The target was the bacterial enzyme 3-polyprenyl-4-hydroxybenzoate carboxy-lyase.

Target sequence: MPSRPPFRAFYQNVYAHTAGGGKFLGILQVKKRQPADEGRQGQAALLALATYSELKNIILVDEDVDIFDSDDILWAMTTRMQGDVSITTIPGIRGHQLDPSQTPEYSPSIRGNGISCKTIFDCTVPWALKSHFERAPFADVDPRPFAPEYFARWKKTRVAQNKQ

Starting minibinder sequence: NDDDDEEDERQFLNMARLARALAAFIMQLAKEDLGDDAEFEAKIEVSKHGDGYRAKIEVTLVQ

In silico complex, binder last:
Amino acid sequence: MPSRPPFRAFYQNVYAHTAGGGKFLGILQVKKRQPADEGRQGQAALLALATYSELKNIILVDEDVDIFDSDDILWAMTTRMQGDVSITTIPGIRGHQLDPSQTPEYSPSIRGNGISCKTIFDCTVPWALKSHFERAPFADVDPRPFAPEYFARWKKTRVAQNKQ
Amino acid sequence: NDDDDEEDERQFLNMARLARALAAFIMQLAKEDLGDDAEFEAKIEVSKHGDGYRAKIEVTLVQ
Repeated sequence: MPSRPPFRAFYQNVYAHTAGGGKFLGILQVKKRQPADEGRQGQAALLALATYSELKNIILVDEDVDIFDSDDILWAMTTRMQGDVSITTIPGIRGHQLDPSQTPEYSPSIRGNGISCKTIFDCTVPWALKSHFERAPFADVDPRPFAPEYFARWKKTRVAQNKQ
Repeated sequence: NDDDDEEDERQFLNMARLARALAAFIMQLAKEDLGDDAEFEAKIEVSKHGDGYRAKIEVTLVQ
């Protein structure tokens, strides 16, 4: 019985991050599968900001980032973005009324209470450059053969791309 | 605690609403790629993680 191959979603996870109490910060995980997917991560971020008004900042990450490990998200921000091309700011958007940073005294573009600037941090690899940014498999060096009594309880570091 | 339960329910509804919007957009894109006769099944799972919430979105081709 011929069937089309399974279609895997371009968007895989949306995470209203615990650091913002389920508000303010959204992590949106995407998998670019084809050249035409480039730019669709931005549409997803816009849609997330539009449908969940308490989100202020969106961080877009690739499929190989562990969205539940904040160090991994920061690693993606450190290695996969440039501030002049990866950051989009959208001033004048209705935000969370209790956001302490939404005051005209802090930013002149804020015209009143309940208005914020929404920001998208695109930490995804551009499709044309994906091979340049592949995470090297971490060679797991077990130190126990060298000093077994000292390293009896060490644990492995992350293995890229194979994380759930 | 009634306040915590009410906040969790609101957050789950917000995440479900967002995930449904994203799933609809995914299906639109997939029809552009595969043809209008393609049929899809969307599976959305929302779960709490610490004080945060995650929606997992899976869209699969039916048949």

All structures and outcomes came from computing and comparing predicted complexes, and none was measured.

## Candidate 1: p.Met15Leu

The change p.Met15Leu replaced a methionine on the binder's helix that rested against target Val14. The candidate underperformed in silico, leaving the starting design as the running best. Leu15 kept Val14 and reached target Tyr52, and new hydrogen bonds appeared elsewhere, so the contacts did not explain the loss.

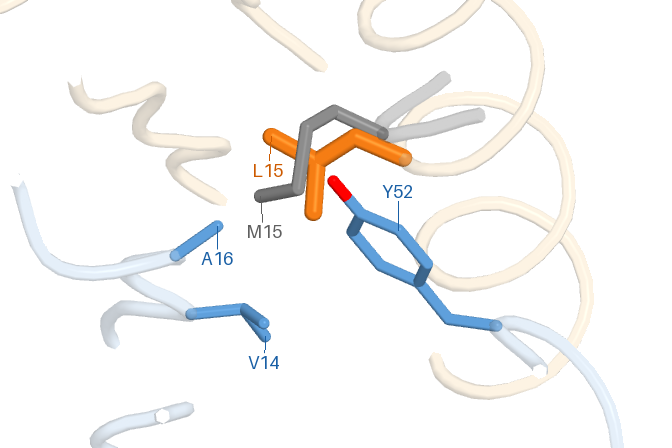
The change p.Met15Leu beside target Val14, Ala16 and Tyr52, with the old side chain gray, the new one orange and target residues blue. Throughout, dashed lines are the polar contacts of just the one model drawn; the discussion ignores those that don't recur across predictions.

## Candidate 2: p.Ile26Leu + p.Ala55Gly

Binder Ile26, on the helix, touched target Ala9 and Tyr11, while binder Ala55, on the second strand, paired through its backbone with target Val14. Together, leucine and glycine were predicted to improve binding, and both were carried forward in the new running best.

Leu26 met target Phe10 and Gln12 instead, and Gly55 kept the backbone pairing. Binder His49 gained a backbone hydrogen bond to target Tyr15, and binder Lys56 reached target Asn13. A differently branched side chain and the removal of a methyl group may have let helix and strand settle more closely, although neither change was tested alone.

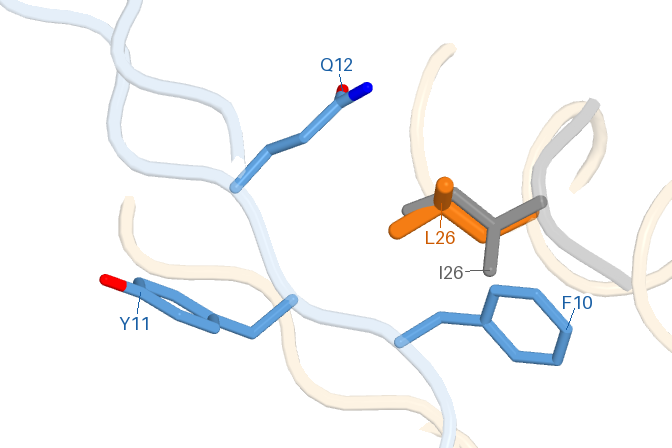
The change p.Ile26Leu near target Phe10, Tyr11 and Gln12, with the old binder laid onto the new pose.

## Candidate 3: p.Phe25Leu + p.Ile44Phe

Binder Phe25 lay across Gln43, Ala44 and Leu47 of a target helix, whereas Ile44, on the binder's first strand, had no lasting contact with the target. Changing both gave a predicted loss against the running best. The pose shifted, and Leu25 exchanged target Ala44 for Tyr11, while Phe44 found no steady partner. Either altered helix packing or extra bulk within the binder could have been responsible.

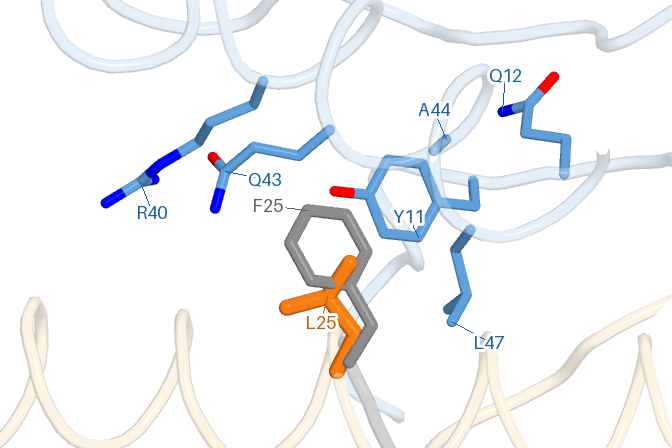
The change p.Phe25Leu among target Tyr11, Gln43, Ala44 and Leu47.

## Candidate 4: p.Val59Trp

Val59, on the binder's second strand, formed backbone hydrogen bonds with target Ala9 and Phe10 and leaned on the latter. Tryptophan here was predicted to impair binding. In a shifted pose, Trp59 touched target Phe7 and Ala9 but no longer made those hydrogen bonds. The indole was probably too large to let the two backbones stay paired.

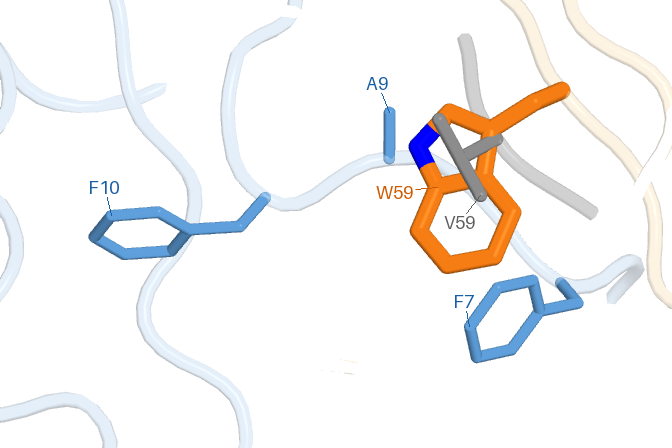
The change p.Val59Trp beside target Phe7, Ala9 and Phe10.

## Candidate 5: p.Leu29Glu

On the binder's helix, Leu29 sat against target Phe10 and Arg40. With glutamate in its place, the design underperformed the running best in silico. Glu29 formed a salt bridge with Arg40 but let go of Phe10, and the binder moved. The new charge pair apparently did not repay the loss of nonpolar contact with the aromatic residue.

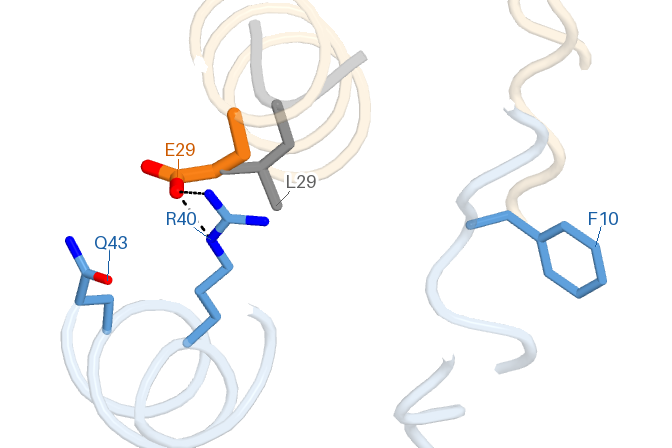
The change p.Leu29Glu with target Phe10, Arg40 and Gln43.

## Candidate 6: p.Leu26Val

This change shortened binder Leu26, which contacted target Phe10 and Gln12. A predicted loss followed. The pose shifted, and Val26 met target Phe7, Ala9 and Tyr11, much like the original isoleucine. Valine and isoleucine both branch next to the backbone, which suggested that leucine's more distant branch point suited the arrangement against Phe10.

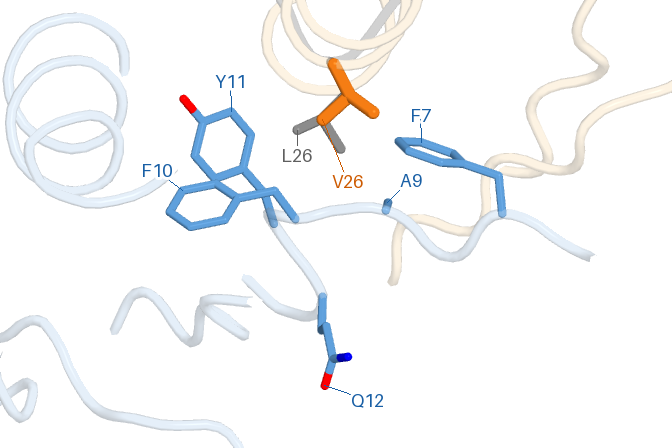
The change p.Leu26Val near target Phe7, Ala9, Phe10, Tyr11 and Gln12.

## Candidate 7: p.Phe25Gln

Glutamine replaced binder Phe25, the ring lying on target Gln43, Ala44 and Leu47. Predicted binding was essentially unchanged, and the running best kept phenylalanine. Gln25 still touched Gln43 and Leu47 and added a hydrogen bond to the Gln43 backbone. An aromatic ring thus seemed dispensable, perhaps because the polar bond offset the smaller nonpolar surface.

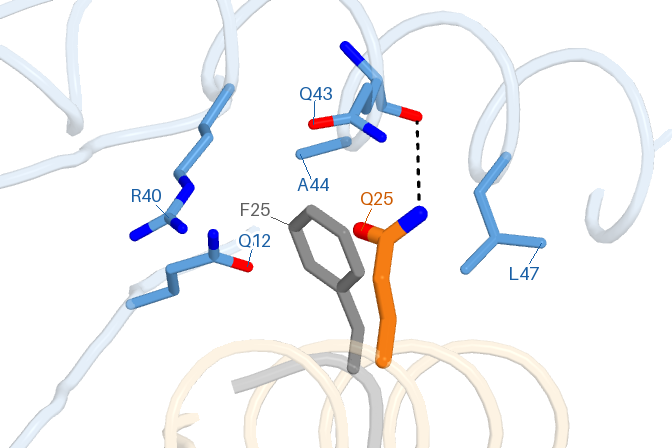
The change p.Phe25Gln against target Gln43, Ala44 and Leu47.

## Candidate 8: p.Phe12Tyr

This change added a hydroxyl to Phe12, a residue of the binder's helix without persistent target contact. The candidate performed about as well as the running best in silico and was not adopted. Tyr12 likewise found no stable partner, as expected of a position that contributed little to the interface.

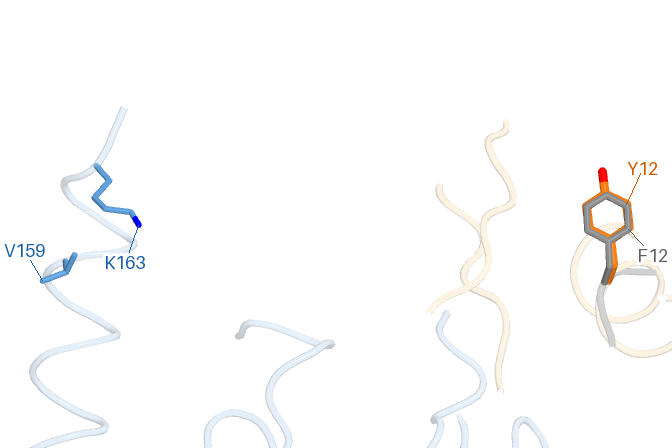
The change p.Phe12Tyr, shown with target Val159 and Lys163.

## Candidate 9: p.Gly55Arg

Binder Gly55, whose backbone was hydrogen-bonded to that of target Val14, became arginine. The predicted loss was large. Arg55 gave up the bond and only grazed target Asn13 and Val14, and in the displaced pose binder Leu18 lost target Val14 and Thr51. Most likely, a long, charged side chain could not fit where the strands met, and the disturbance spread to the helix.

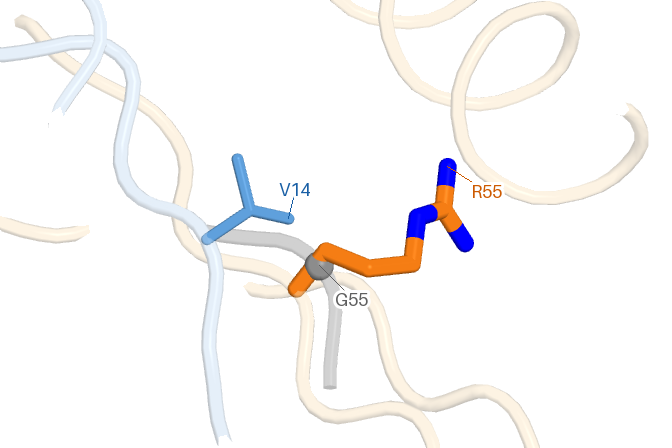
The change p.Gly55Arg beside target Val14.

## Candidate 10: p.Glu7Asn + p.Phe12Tyr

Near the start of the binder's helix, Glu7 formed a salt bridge with target Lys23, while binder Phe12 had no steady partner. The paired changes were about neutral in silico, and neither was kept. Asn7 hydrogen-bonded to Lys23, and Tyr12 remained unengaged. The salt bridge was probably exposed enough that a neutral polar contact served equally well.

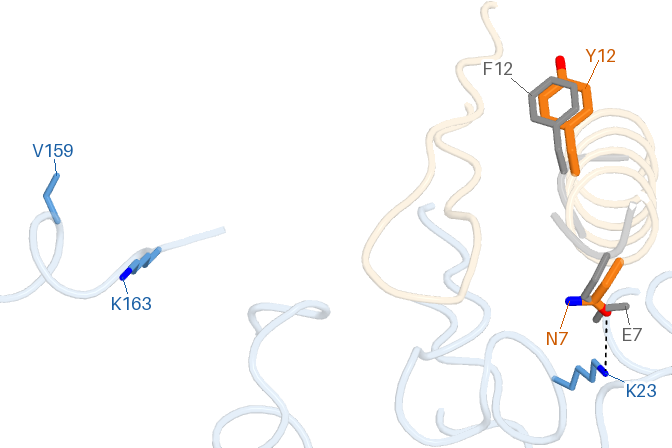
The changes p.Glu7Asn + p.Phe12Tyr with target Lys23, Val159 and Lys163.

## Candidate 11: p.Arg10Asn + p.Gly55Leu

Arg10 of the binder's helix only brushed target Glu54, and binder Gly55 paired with the backbone of target Val14. The combination was predicted to impair binding. Asn10 made no lasting contact. Leu55 kept the backbone bond and pressed against Val14, but the pose shifted and binder Met15 lost that same valine. Crowding at position 55 would agree with the arginine result, though the change at position 10 may have contributed.

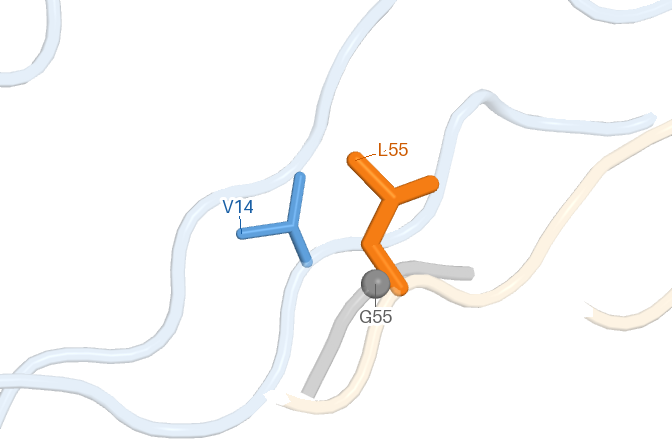
The change p.Gly55Leu next to target Val14.

## Candidate 12: p.Phe25His + p.Lys56Ile

Binder Phe25 covered target Gln43, Ala44 and Leu47, and Lys56, on the binder's second strand, lay along target Asn13. This candidate underperformed in silico. His25 hydrogen-bonded to target Tyr11 and Gln43 in a shifted pose, while Ile56 scarcely reached target Gln12 and Asn13. Since glutamine had been tolerated at position 25, polarity alone was an unlikely cause; histidine's geometry or the removal of lysine may have mattered more.

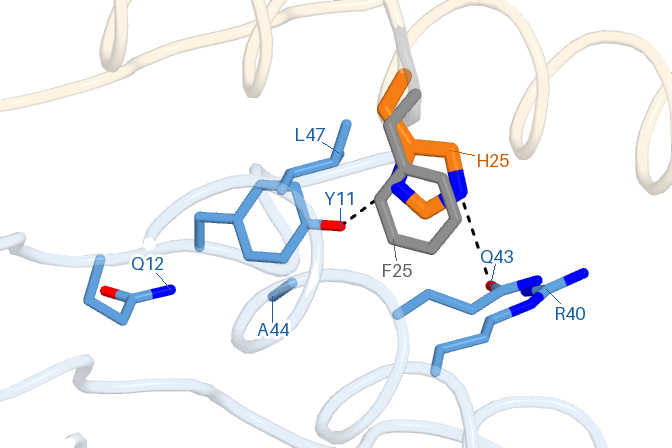
The change p.Phe25His among target Tyr11, Gln43, Ala44 and Leu47.

## Candidate 13: p.Gln11His + p.Arg17Glu

Both changes fell on the binder's helix. Gln11 hydrogen-bonded to the backbone of target Gly21 and touched Gly22 in the same loop, while binder Arg17 rested on target Thr51. The result was a predicted loss. His11 turned to target Lys23, Tyr52 and Glu54, hydrogen-bonding to the last, and Glu17 hardly met Thr51. Releasing either the glycines or the threonine could have been costly, and the two effects were not separable.

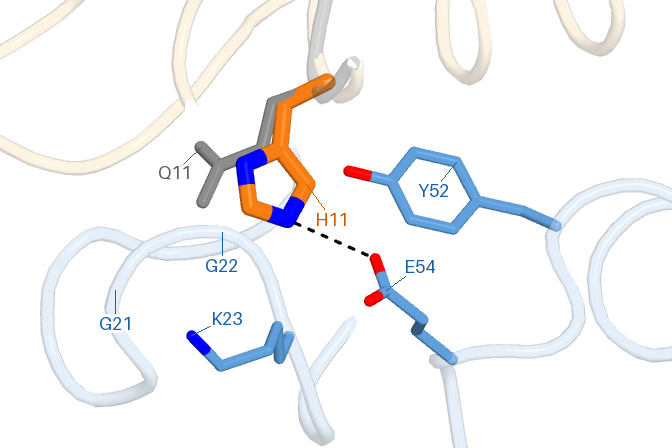
The change p.Gln11His with target Gly21, Gly22, Lys23, Tyr52 and Glu54.

## Candidate 14: p.Leu29Tyr

Tyrosine replaced binder Leu29, the neighbor of target Phe10 and Arg40. The change was predicted to impair binding. Tyr29 kept Arg40 and hydrogen-bonded to target Gln43, but it left Phe10 and the pose moved. As with glutamate, a new polar interaction seemed a poor trade for leucine's fit against Phe10.

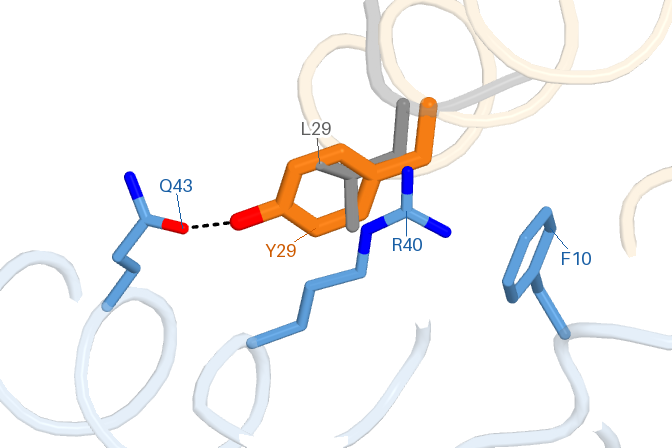
The change p.Leu29Tyr near target Phe10, Arg40 and Gln43.

## Candidate 15: p.Arg17Glu + p.Asp33Asn

Binder Arg17 touched target Thr51. Farther along the helix, binder Asp33 formed a salt bridge with target Arg40 and a hydrogen bond with target Gln34, close to the target's negatively charged Asp37. The candidate underperformed the running best in silico by a wide margin.

Asn33 kept the hydrogen bond and removed the like-charge pairing but forfeited the salt bridge, and Glu17 only skimmed Thr51. Candidate 13 had shared p.Arg17Glu and suffered less, which pointed to the Arg40 bridge as important without isolating its effect.

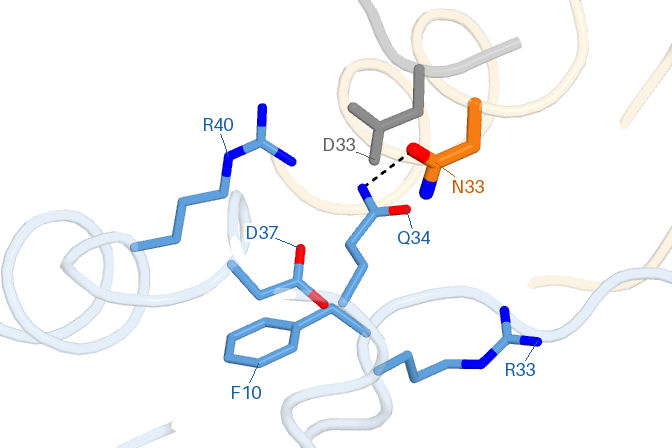
The change p.Asp33Asn beside target Gln34, Asp37 and Arg40.

## Candidate 16: p.Asp8Glu + p.Tyr53Trp

Asp8, on the binder's helix, had no steady target contact, and Tyr53, on its second strand, paired with the backbone of target Ala16. Enlarging both produced a predicted loss. Glu8 stayed unengaged and Trp53 kept the pairing, so the local contacts offered no explanation. The pose did shift, separating binder Leu26 from target Gln12 and breaking the bond between binder His49 and target Tyr15, possibly to accommodate the larger ring.

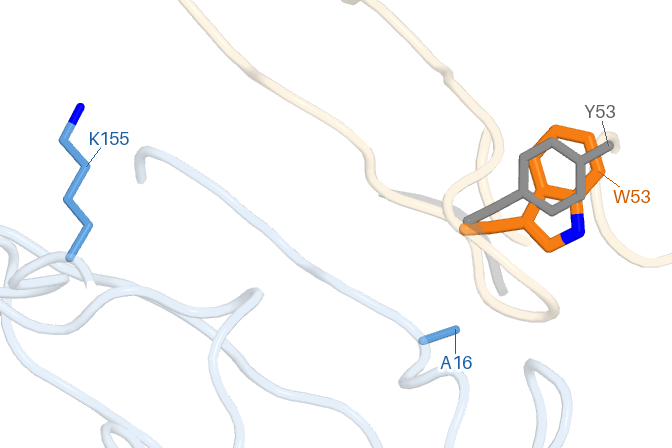
The change p.Tyr53Trp with target Ala16 and Lys155.

## Candidate 17: p.Leu34Tyr

Leu34, at the far end of the binder's helix, made no lasting contact with the target. The tyrosine variant outperformed the running best in silico and took its place. Tyr34 reached target Phe7 and Ala9, and binder Phe40 also came against Ala9. The longer aromatic side chain probably extended the nonpolar interface, and it did so without sacrificing a target contact at its own position.

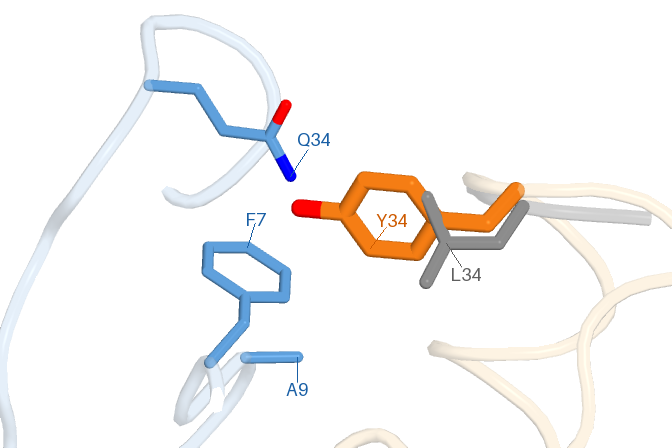
The change p.Leu34Tyr near target Phe7, Ala9 and Gln34.

## Candidate 18: p.Val59Leu

In the design now carrying Tyr34, leucine replaced binder Val59, which paired with the backbones of target Ala9 and Phe10 and lay against Phe10. Binding was predicted to be impaired, so valine stayed. Leu59 held on to Phe10 but lost the Ala9 bond, and binder Glu58 lost its salt bridge with target Arg8. Together with the tryptophan result, this suggested that compact, strand-favoring valine kept the backbones aligned better than larger residues did.

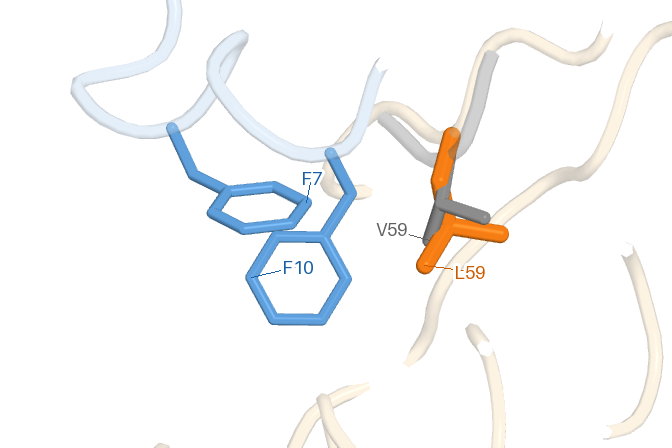
The change p.Val59Leu beside target Phe7 and Phe10, with the old binder laid onto the new pose.

## The resulting design

Candidate 17 was the best overall. It carried p.Ile26Leu + p.Leu34Tyr + p.Ala55Gly, far outperformed the starting design in silico and had a confidently predicted interface.

Final sequence: NDDDDEEDERQFLNMARLARALAAFLMQLAKEDYGDDAEFEAKIEVSKHGDGYRGKIEVTLVQ

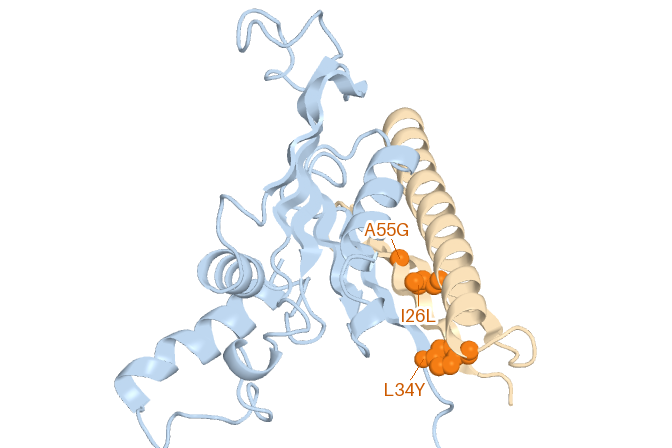
The whole final complex, with the target pale blue, the binder pale orange and the side chains that differ from the start as orange spheres.

## What the predictions favored

The predictions favored a binder strand paired along the target from Phe7 to Ala16, through the backbones of binder positions 53, 55, 57, 59 and 61. Glycine at 55 and valine at 59 suited this pairing. Beside it, a helix presented a nonpolar face: binder Met15, Leu18 and Leu22 gathered around target Val14, leucines at 26 and 29 met target Phe10, and tyrosine at 34 covered target Phe7 and Ala9. Binder position 25 accepted either phenylalanine or glutamine against target Gln43 and Leu47.

Among the charges, an acidic residue at binder position 33, facing target Arg40, appeared worth keeping, although the evidence came from a paired change. The charge at binder position 7 seemed dispensable. The predictions disfavored bulk at binder positions 55 and 59, leucine at 15, valine at 26, and polar replacements at 29 that gained a hydrogen bond or salt bridge at the expense of contact with target Phe10.